Researcher: How should an antibody cover a site where carboxylates, which are costly to strip of water, sit beside oily phenylalanine rings? The target is an HPr-rel-A system PqqD family peptide chaperone from Chromatiales.

Its sequence: MNSGTHRWSVLPDTVLHWYCADDETLVYYEQAGTTHLLTATSAEALRFLEYNEANIGELVAVVSQTLTLDVDGDDEFFFLMEALVEQLQKLGLIEACAH

The starting Fv: VH: QVQLQESGAEVMKPGASVKISCKATGYTFRRDYIEWVKQRPGHGLEWIGEINLNNGDTYYNEKFKGKATFTADTSSNTAYMQLSSLTSEDSAVYYCARDSYGYFYWGQGTTLTVSS VL: DIELTQSPATLSVTPGDSVSLSCRASQSVGRSLHWYQQKSHESPRLLIKYVNQSASGIPSRFSGSGSGTDFTLSINSVETEDFGMYFCQQSYEFPVTFGGGTKLEIK

The two are predicted to dock like this:
């Protein structure tokens, strides 16, 4: 199955609380009682997935636009985004939608 | 950069089978899907399906099940598409393409002519 | 299957004109919409991925916009090498589907 077509979203019934302090982005996952320190890229990806579903390429488009990153010309940011999504899934913050 | 080289043009009789190759060279991606696409003159582009070069997993457009069969030789990074029971409707240009997260980088195409 | 409808079928322009090509999907494809150029006797060439991201080596006069069901490829100041066929493609769900194409030709 082509993983570029898998769509992701924050798990149902998830409540996230966001904190920015000392140039850090933290998220508190209320239902799990866990707190996570996120990179800017991971934070923007998770913020979008909180209210949307998206595949890797859609996340690249949204996150790069929000962070004013140049992603034209190659696939390296796609690899980065795929790794970040895998990490968010391992943290229990997102899941793959039915395909 | 991955480069795709397809086998040369084929002229076949109705009822025959043909096997088209697509060799990938250069950098190997962790996601090694080869897509197959049919283009008839004036009929646009039709996706036939895909194969994973690493493990041989396939997915077919339902329209082409029974017509197209994909295989791969992972030692040579070569994908194959076999078309069976050829008819004039199978006359087309067939492309292989590298799939990078849903968008395609195309090979040069293989022209198949099936003549009565 | 998701149907992609491109319009117009043919677009006749003079070099230097700016043009817009439409691709409409029968259901939402999110941002999973890509554009290709195909010149006569050549294979398709990736222009734009995921609505608005240029592929490597694509001139800046090509740009894309849209979301959901309504997408546009724009060419600012068409050059003589731009004449040919243009296709959209969705990767939102299987089977992968293509638009019927827009022919860009010299007036």
């Amino acid at each position: 199955m082509n993983s570029g077509t898998h769509r992701w979203s924050v798990l149902p019934d998830t409540v996230l609380h966001w904190y920015c302090a000392d140039d850090e982005t933290l998220v508190y996952y209320e239902q799990a009682g866990t707190t996570h320190l996120l990179t800017a890229t991971s934070a923007e990806a998770l913020r979008f997935l909180e209210y949307n579903e998206a595949n890797i390429g859609e996340l690249v488009a949204v996150v790069s636009q929000t962070l004013t990153l140049d992603v034209d010309g190659d696939d390296e940011f796609f690899f980065l985004m795929e790794a970040l999504v895998e990490q968010l899934q391992k943290l229990g913050l997102i899941e793959a939608c039915a395909h | 950069q991955v480069q795709l080289q397809e086998s040369g043009a084929e002229v076949m009789k109705p009822g025959a089978s043909v096997k088209i190759s697509c060799k990938a060279t250069g950098y190997t991606f962790r996601r090694d899907y080869i897509e197959w696409v049919k283009q008839r003159p004036g009929h646009g582009l039709e996706w036939i399906g895909e194969i994973n070069l690493n493990n041989g997993d396939t997915y077919y457009n339902e329209k082409f099940k029974g017509k197209a069969t994909f295989t791969a030789d992972t030692s040579s990074n070569t994908a194959y598409m076999q078309l069976s029971s050829l008819t004039s409707e199978d006359s087309a240009v067939y492309y292989c393409a590298r799939d990078s997260y849903g968008y395609f980088y195309w090979g040069q195409g293989t022209t198949l002519t099936v003549s009565s | 299957d998701i149907e992609l409808t491109q319009s117009p079928a043919t677009l006749s322009v003079t070099p230097g004109d700016s043009v817009s090509l439409s691709c409409r999907a029968s259901q939402s494809v999110g941002r999973s919409l890509h554009w290709y150029q195909q010149k006569s006797h050549e294979s398709p060439r990736l222009l734009i991925k995921y609505v608005n991201q240029s592929a490597s080596g694509i001139p800046s006069r090509f740009s894309g916009s849209g979301s959901g069901t309504d997408f546009t490829l724009s060419i600012n100041s068409v050059e003589t090498e731009d004449f040919g066929m243009y296709f959209c493609q969705q990767s939102y769900e299987f089977p992968v589907t293509f638009g019927g194409g827009t022919k860009l030709e010299i007036k």

Modeller: Every structure here is computed, and each effect on binding is a judgement drawn from a prediction model's scoring of the interface, not a measurement. H: and L: mark the antibody's heavy and light chains, and unprefixed residues are the target's. Numbering is sequential along each chain.

Researcher: What does H:Y33F + H:S100H + H:Y101D + L:Y92H do?

Modeller: It is predicted to weaken binding greatly, so the starting design remains the current lead. No reliable pose emerges. Originally, H:Tyr33 contacts Met1 and Asn2, H:Ser100 hydrogen-bonds to Asp75, and L:Tyr92 rests on Arg7. In CDR-H3, H:Tyr101 lies against Phe78 and Phe79 and bonds to Glu82. Aspartate there would trade a ring for charge repulsion, though no mutation is isolated.

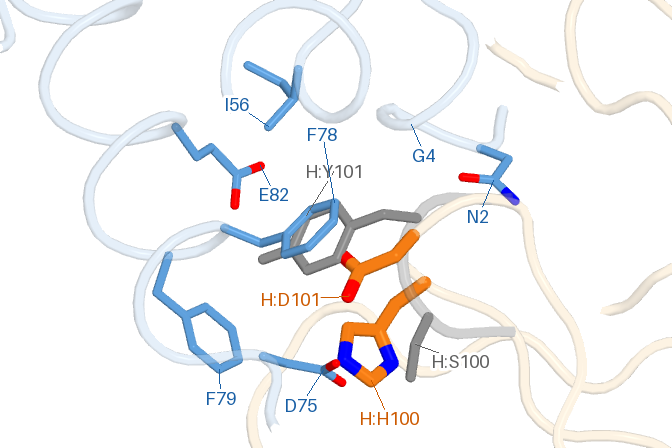
H:Y101D and H:S100H, overlaid on the earlier pose, with old side chains gray, new ones orange and target residues, including Asp75, Phe78, Phe79 and Glu82, blue. Each close-up shows one of several predicted models, with close polar atoms joined by dashes; a bond that most other predictions lack is treated as absent in the text.

Researcher: And L:S54K, in CDR-L2?

Modeller: Predicted affinity increases, and this becomes the current lead. Lysine keeps serine's backbone hydrogen bonds to Asp72 and Gly73 and adds a salt bridge to Asp72. Pairing a charge with this acidic loop probably explains the gain.

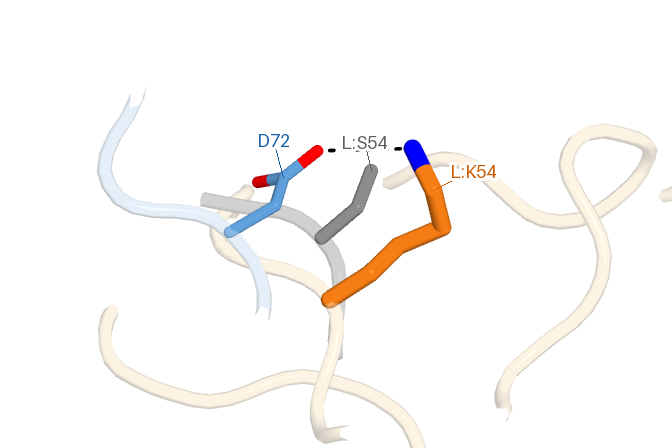
L:S54K beside Asp72.

Researcher: What about H:Y33E + H:D99N + H:S100G + L:S32N?

Modeller: It is superior by the score, so all four join L:S54K in the current lead. H:Glu33 hydrogen-bonds to Asn2, which tyrosine only leaned against. In CDR-L1, L:Asn32 bonds to Asn55 and Glu58, where the previous lead's serine reaches only Asn55. Meanwhile H:Asn99 gives up a bond to Asn2, and H:Gly100 a backbone bond to Gly4. The new polar contacts may outweigh those losses, but the credit cannot be divided.

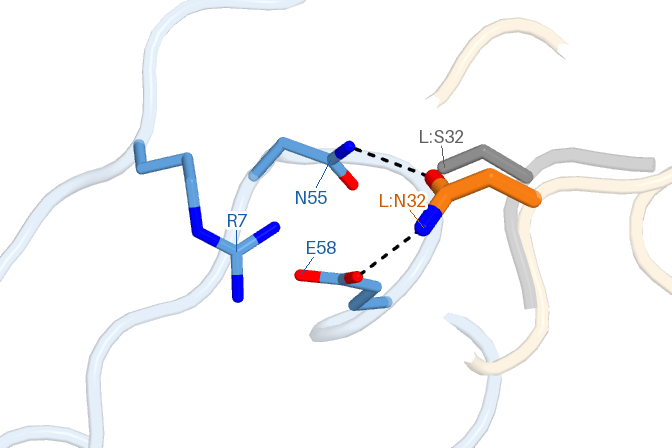
L:S32N with Arg7, Asn55 and Glu58.

Researcher: How does H:G102L fare, in CDR-H3?

Modeller: Predicted affinity decreases sharply. Glycine only grazes Thr5, and leucine finds no stable partner. The pose shifts, and H:Glu33 loses its packing against Asn2. H:Tyr101 exchanges Gly4 and Ile56 for Val60, L:Lys49 gains a salt bridge to Asp72, and H:Asp32 approaches the like-charged Asp75. The loop may need glycine's small size or backbone freedom.

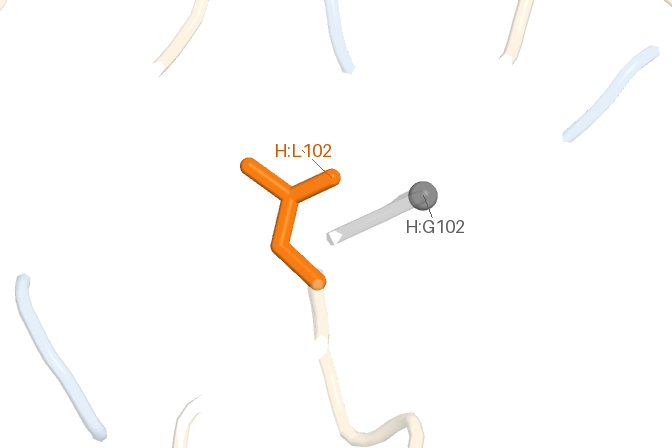
H:G102L, with the old binder overlaid on the new pose and no target residue near enough to draw.

Researcher: What happens with H:R30G + H:Y105F + L:R31N + L:N52F?

Modeller: The variant is far inferior by the score. In CDR-H1, H:Arg30 gives up packing on Phe79 and salt bridges to Glu82 and Glu86, while H:Phe105 lacks the hydroxyl that bonded to Asp75. Position L:31 moves from Ala61 to Glu58, L:Phe52 meets Ala61 and Gln65, and L:Gln53 reaches Phe78. The added packing apparently cannot replace the carboxylates' lost partners.

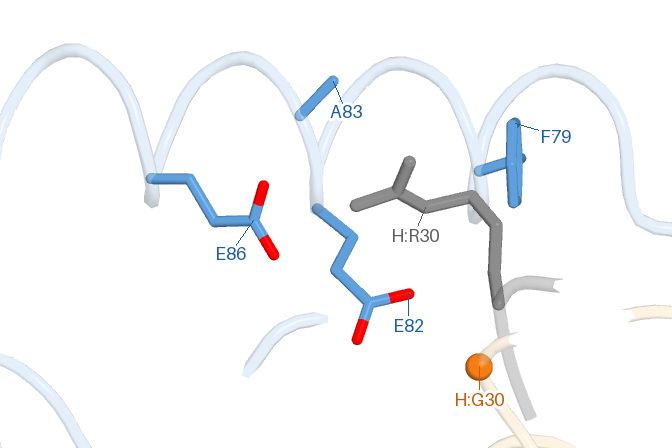
H:R30G with Phe79, Glu82, Ala83 and Glu86.

Researcher: And H:R30K alone?

Modeller: Predicted affinity is essentially unchanged, and the current lead keeps arginine. Lysine retains the Glu86 salt bridge but not the Phe79 and Glu82 contacts, suggesting that positive charge is what matters most here.

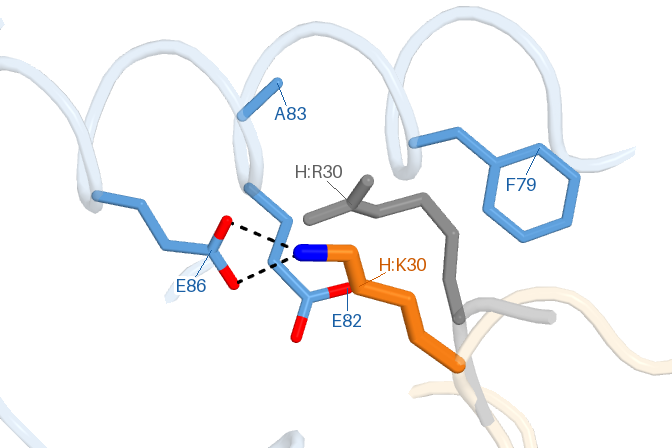
H:R30K with Phe79, Glu82, Ala83 and Glu86.

Researcher: What of H:E33F + L:N32S + L:Y92S + L:F94V?

Modeller: It is predicted to weaken binding substantially. The antibody sits differently, H:Phe33 loses the Asn2 hydrogen bond, and L:Val94 scarcely reaches Met1, which phenylalanine covered. L:Ser32 still bonds to Asn55 and Glu58, and position L:92 stays peripheral. A loosened hold on the target's N-terminus is a plausible cause.

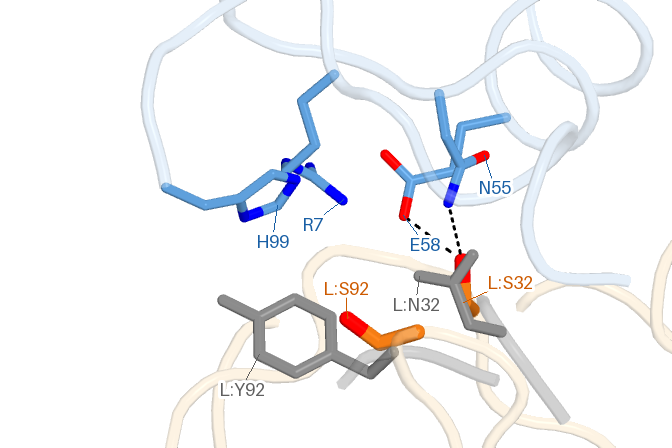
L:N32S and L:Y92S with the target's Arg7, Asn55, Glu58 and His99.

Researcher: How about H:R30Y + H:R31V + H:Y103F + L:Y50Q?

Modeller: Predicted affinity decreases greatly. The variant cannot be placed reliably, so only the old contacts guide us. It removes both arginines paired with Glu82, the H:Tyr103 hydroxyl bonded to Asp75, and the L:Tyr50 ring against Gly57 and Phe78. Any of these could contribute.

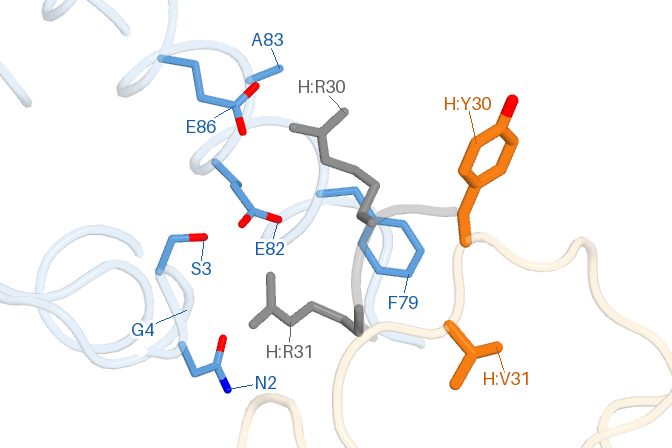
H:R30Y and H:R31V, overlaid on the earlier pose, near Ser3, Phe79, Glu82 and Glu86.

Researcher: What does H:G102V give?

Modeller: A far inferior variant by the score. No dependable pose results. Glycine's faint contact with Thr5 doesn't explain this, but the valine and leucine results together suggest that the loop cannot accommodate a bulky side chain.

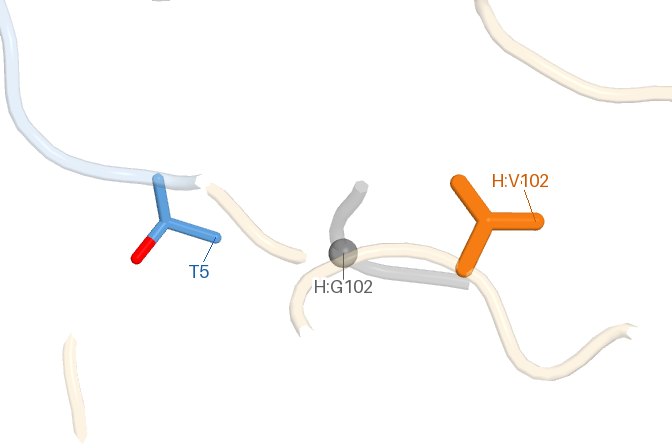
H:G102V, overlaid on the earlier pose, beside Thr5.

Researcher: And H:Y59H + H:Y105R + L:R31K + L:Y50M?

Modeller: That is predicted to weaken binding. H:His59 keeps the Met1 contact, and H:Arg105 replaces a hydrogen bond to Asp75 with a salt bridge. L:Lys31 largely withdraws from Ala61, L:Met50 adds Glu58 to its Gly57 and Phe78 contacts, and L:Gln53 gains Phe78. With so much retained, the contacts offer no clear explanation.

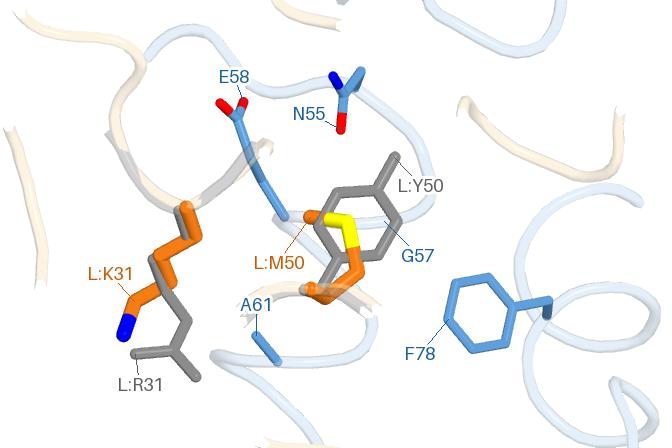
L:Y50M and L:R31K with Gly57, Glu58, Ala61 and Phe78.

Researcher: What about H:R98H, in CDR-H3?

Modeller: It is about level by the score and is not carried forward. Arginine's salt bridge to Asp75 disappears, and histidine makes no lasting contact. The bridge may be dispensable because Asp75 also has H:Tyr103, H:Tyr105 and L:Lys49 as partners.

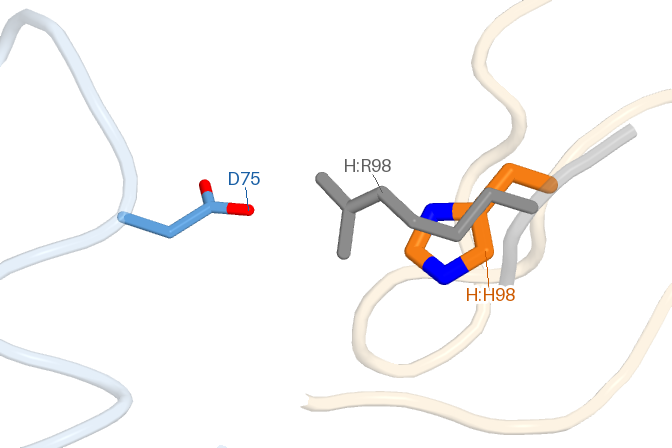
H:R98H with Asp75.

Researcher: How does L:Y50L do, in CDR-L2?

Modeller: Predicted affinity decreases. Leucine touches Gly57 and Phe78 just as tyrosine does, so no lost partner accounts for it. A flat ring may fit that surface better than a branched chain, or the hydroxyl may matter.

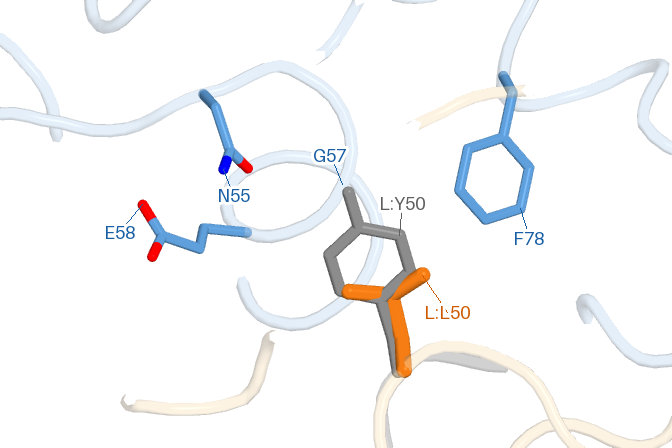
L:Y50L with Asn55, Gly57, Glu58 and Phe78.

Researcher: What comes of H:R30T + H:Y103G + L:K54L + L:Y92N?

Modeller: It is predicted to weaken binding severely. There is no trustworthy pose to inspect. L:Tyr92 only brushes Arg7 in the current lead, but the other mutations remove side chains that engage Glu82, Glu86, Asp75 and Asp72, along with a ring against Phe78. Those losses probably add up.

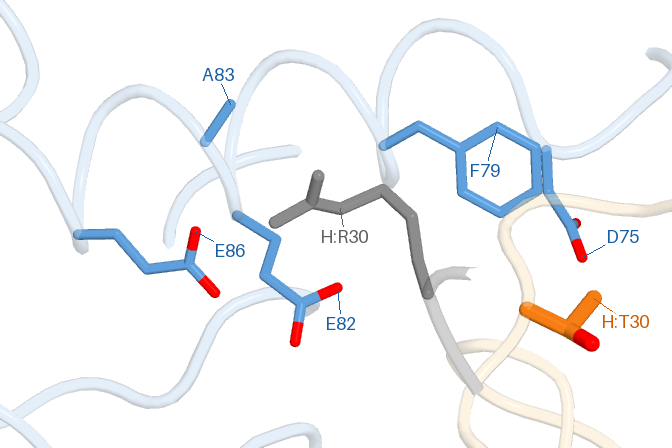
H:R30T, overlaid on the earlier pose, with Asp75, Phe79, Glu82 and Glu86.

Researcher: And H:Y103F + L:Y50I + L:S56D + L:Y92H?

Modeller: By the score, it is far inferior. H:Phe103 keeps Phe78 but loses Asp75, while L:Asp56 abandons serine's Gly73 contacts and puts negative charge near Asp75. L:Ile50 retains tyrosine's partners, and L:His92 loses a marginal touch on Arg7. H:Tyr101 also stops packing on Gly4, and H:Tyr105 on Asp75. The poorer environment around Asp75 is a likely contributor.

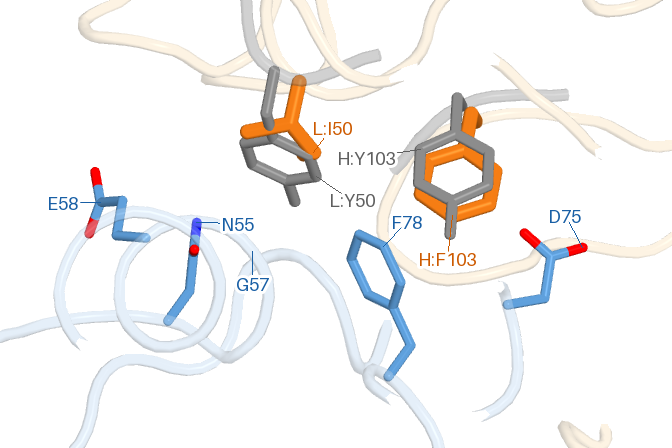
L:Y50I and H:Y103F with Gly57, Glu58, Asp75 and Phe78.

Researcher: What about H:E50P + H:Y59F + L:Y50F + L:S56D?

Modeller: Predicted affinity decreases steeply. In CDR-H2, H:Pro50 loses a slight contact with Asn2, and H:Phe59 lets go of Met1. L:Phe50 keeps Gly57 but swaps Phe78 for Ala61, and L:Asp56 leaves Gly73 to sit near Asp72. Repulsion, lost packing and proline's backbone constraint could each play a part.

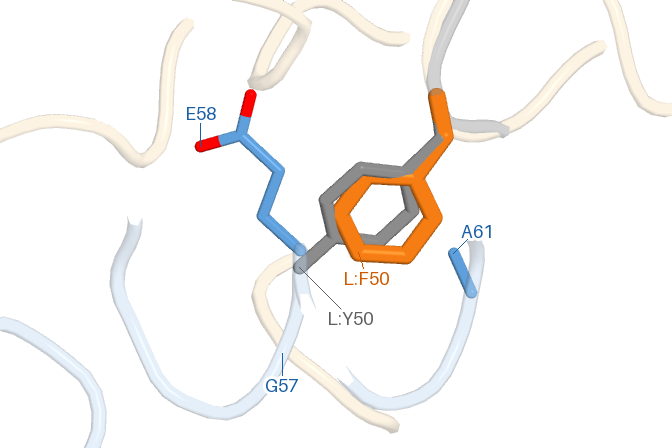
L:Y50F, with the old binder overlaid on the new pose, near Gly57, Glu58 and Ala61.

Researcher: How does H:R30K + H:R31Y + H:Y59L + H:Y105A fare?

Modeller: It is predicted to weaken binding greatly. Its pose is uncertain. Since H:R30K alone is tolerated, suspicion falls on losing H:Arg31 at Glu82, H:Tyr59 at Met1 or H:Tyr105 at Asp75. Changing both arginines may also leave Glu82 without a countercharge.

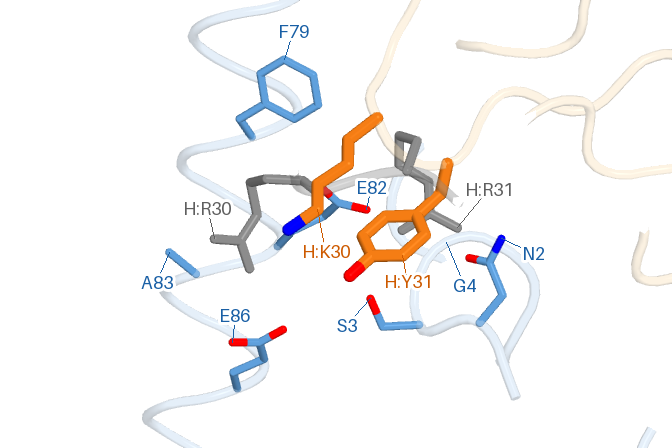
H:R31Y and H:R30K near Ser3, Phe79, Glu82 and Glu86.

Researcher: Which design is best overall?

Modeller: The one carrying L:S54K and H:Y33E + H:D99N + H:S100G + L:S32N. It is far superior to the start by the score, with a confidently predicted interface.

Its sequence: VH: QVQLQESGAEVMKPGASVKISCKATGYTFRRDEIEWVKQRPGHGLEWIGEINLNNGDTYYNEKFKGKATFTADTSSNTAYMQLSSLTSEDSAVYYCARNGYGYFYWGQGTTLTVSS VL: DIELTQSPATLSVTPGDSVSLSCRASQSVGRNLHWYQQKSHESPRLLIKYVNQKASGIPSRFSGSGSGTDFTLSINSVETEDFGMYFCQQSYEFPVTFGGGTKLEIK

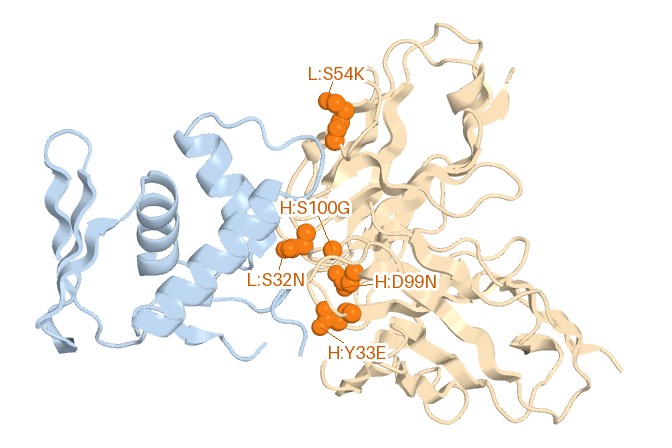
The final complex, with the target pale blue, the binder pale orange and side chains that differ from the start as orange spheres.

Researcher: So what does this target want from a binder?

Modeller: The predictions favor positive charges and hydrogen-bond donors facing its acids: L:Lys54 at Asp72, H:Arg30 and H:Arg31 at the Glu82 and Glu86 patch, and L:Lys49, H:Tyr103 and H:Tyr105 around Asp75. L:Lys54 is the only gain isolated by a single mutation. Lysine can serve at H:30, and the H:Arg98 bridge appears optional.

They also favor tyrosines against the phenylalanines, with H:Tyr101 on Phe78 and Phe79 and L:Tyr50 on Phe78. Evidence from grouped mutations supports polar side chains at H:33 for Asn2 and L:32 for Asn55 and Glu58, plus the rings of H:Tyr59 and L:Phe94 against Met1.

They argue against bulk at H:Gly102, leucine at L:50, stripping several partners from the acids at once and, less certainly, negative charge at L:56 beside the acidic loop.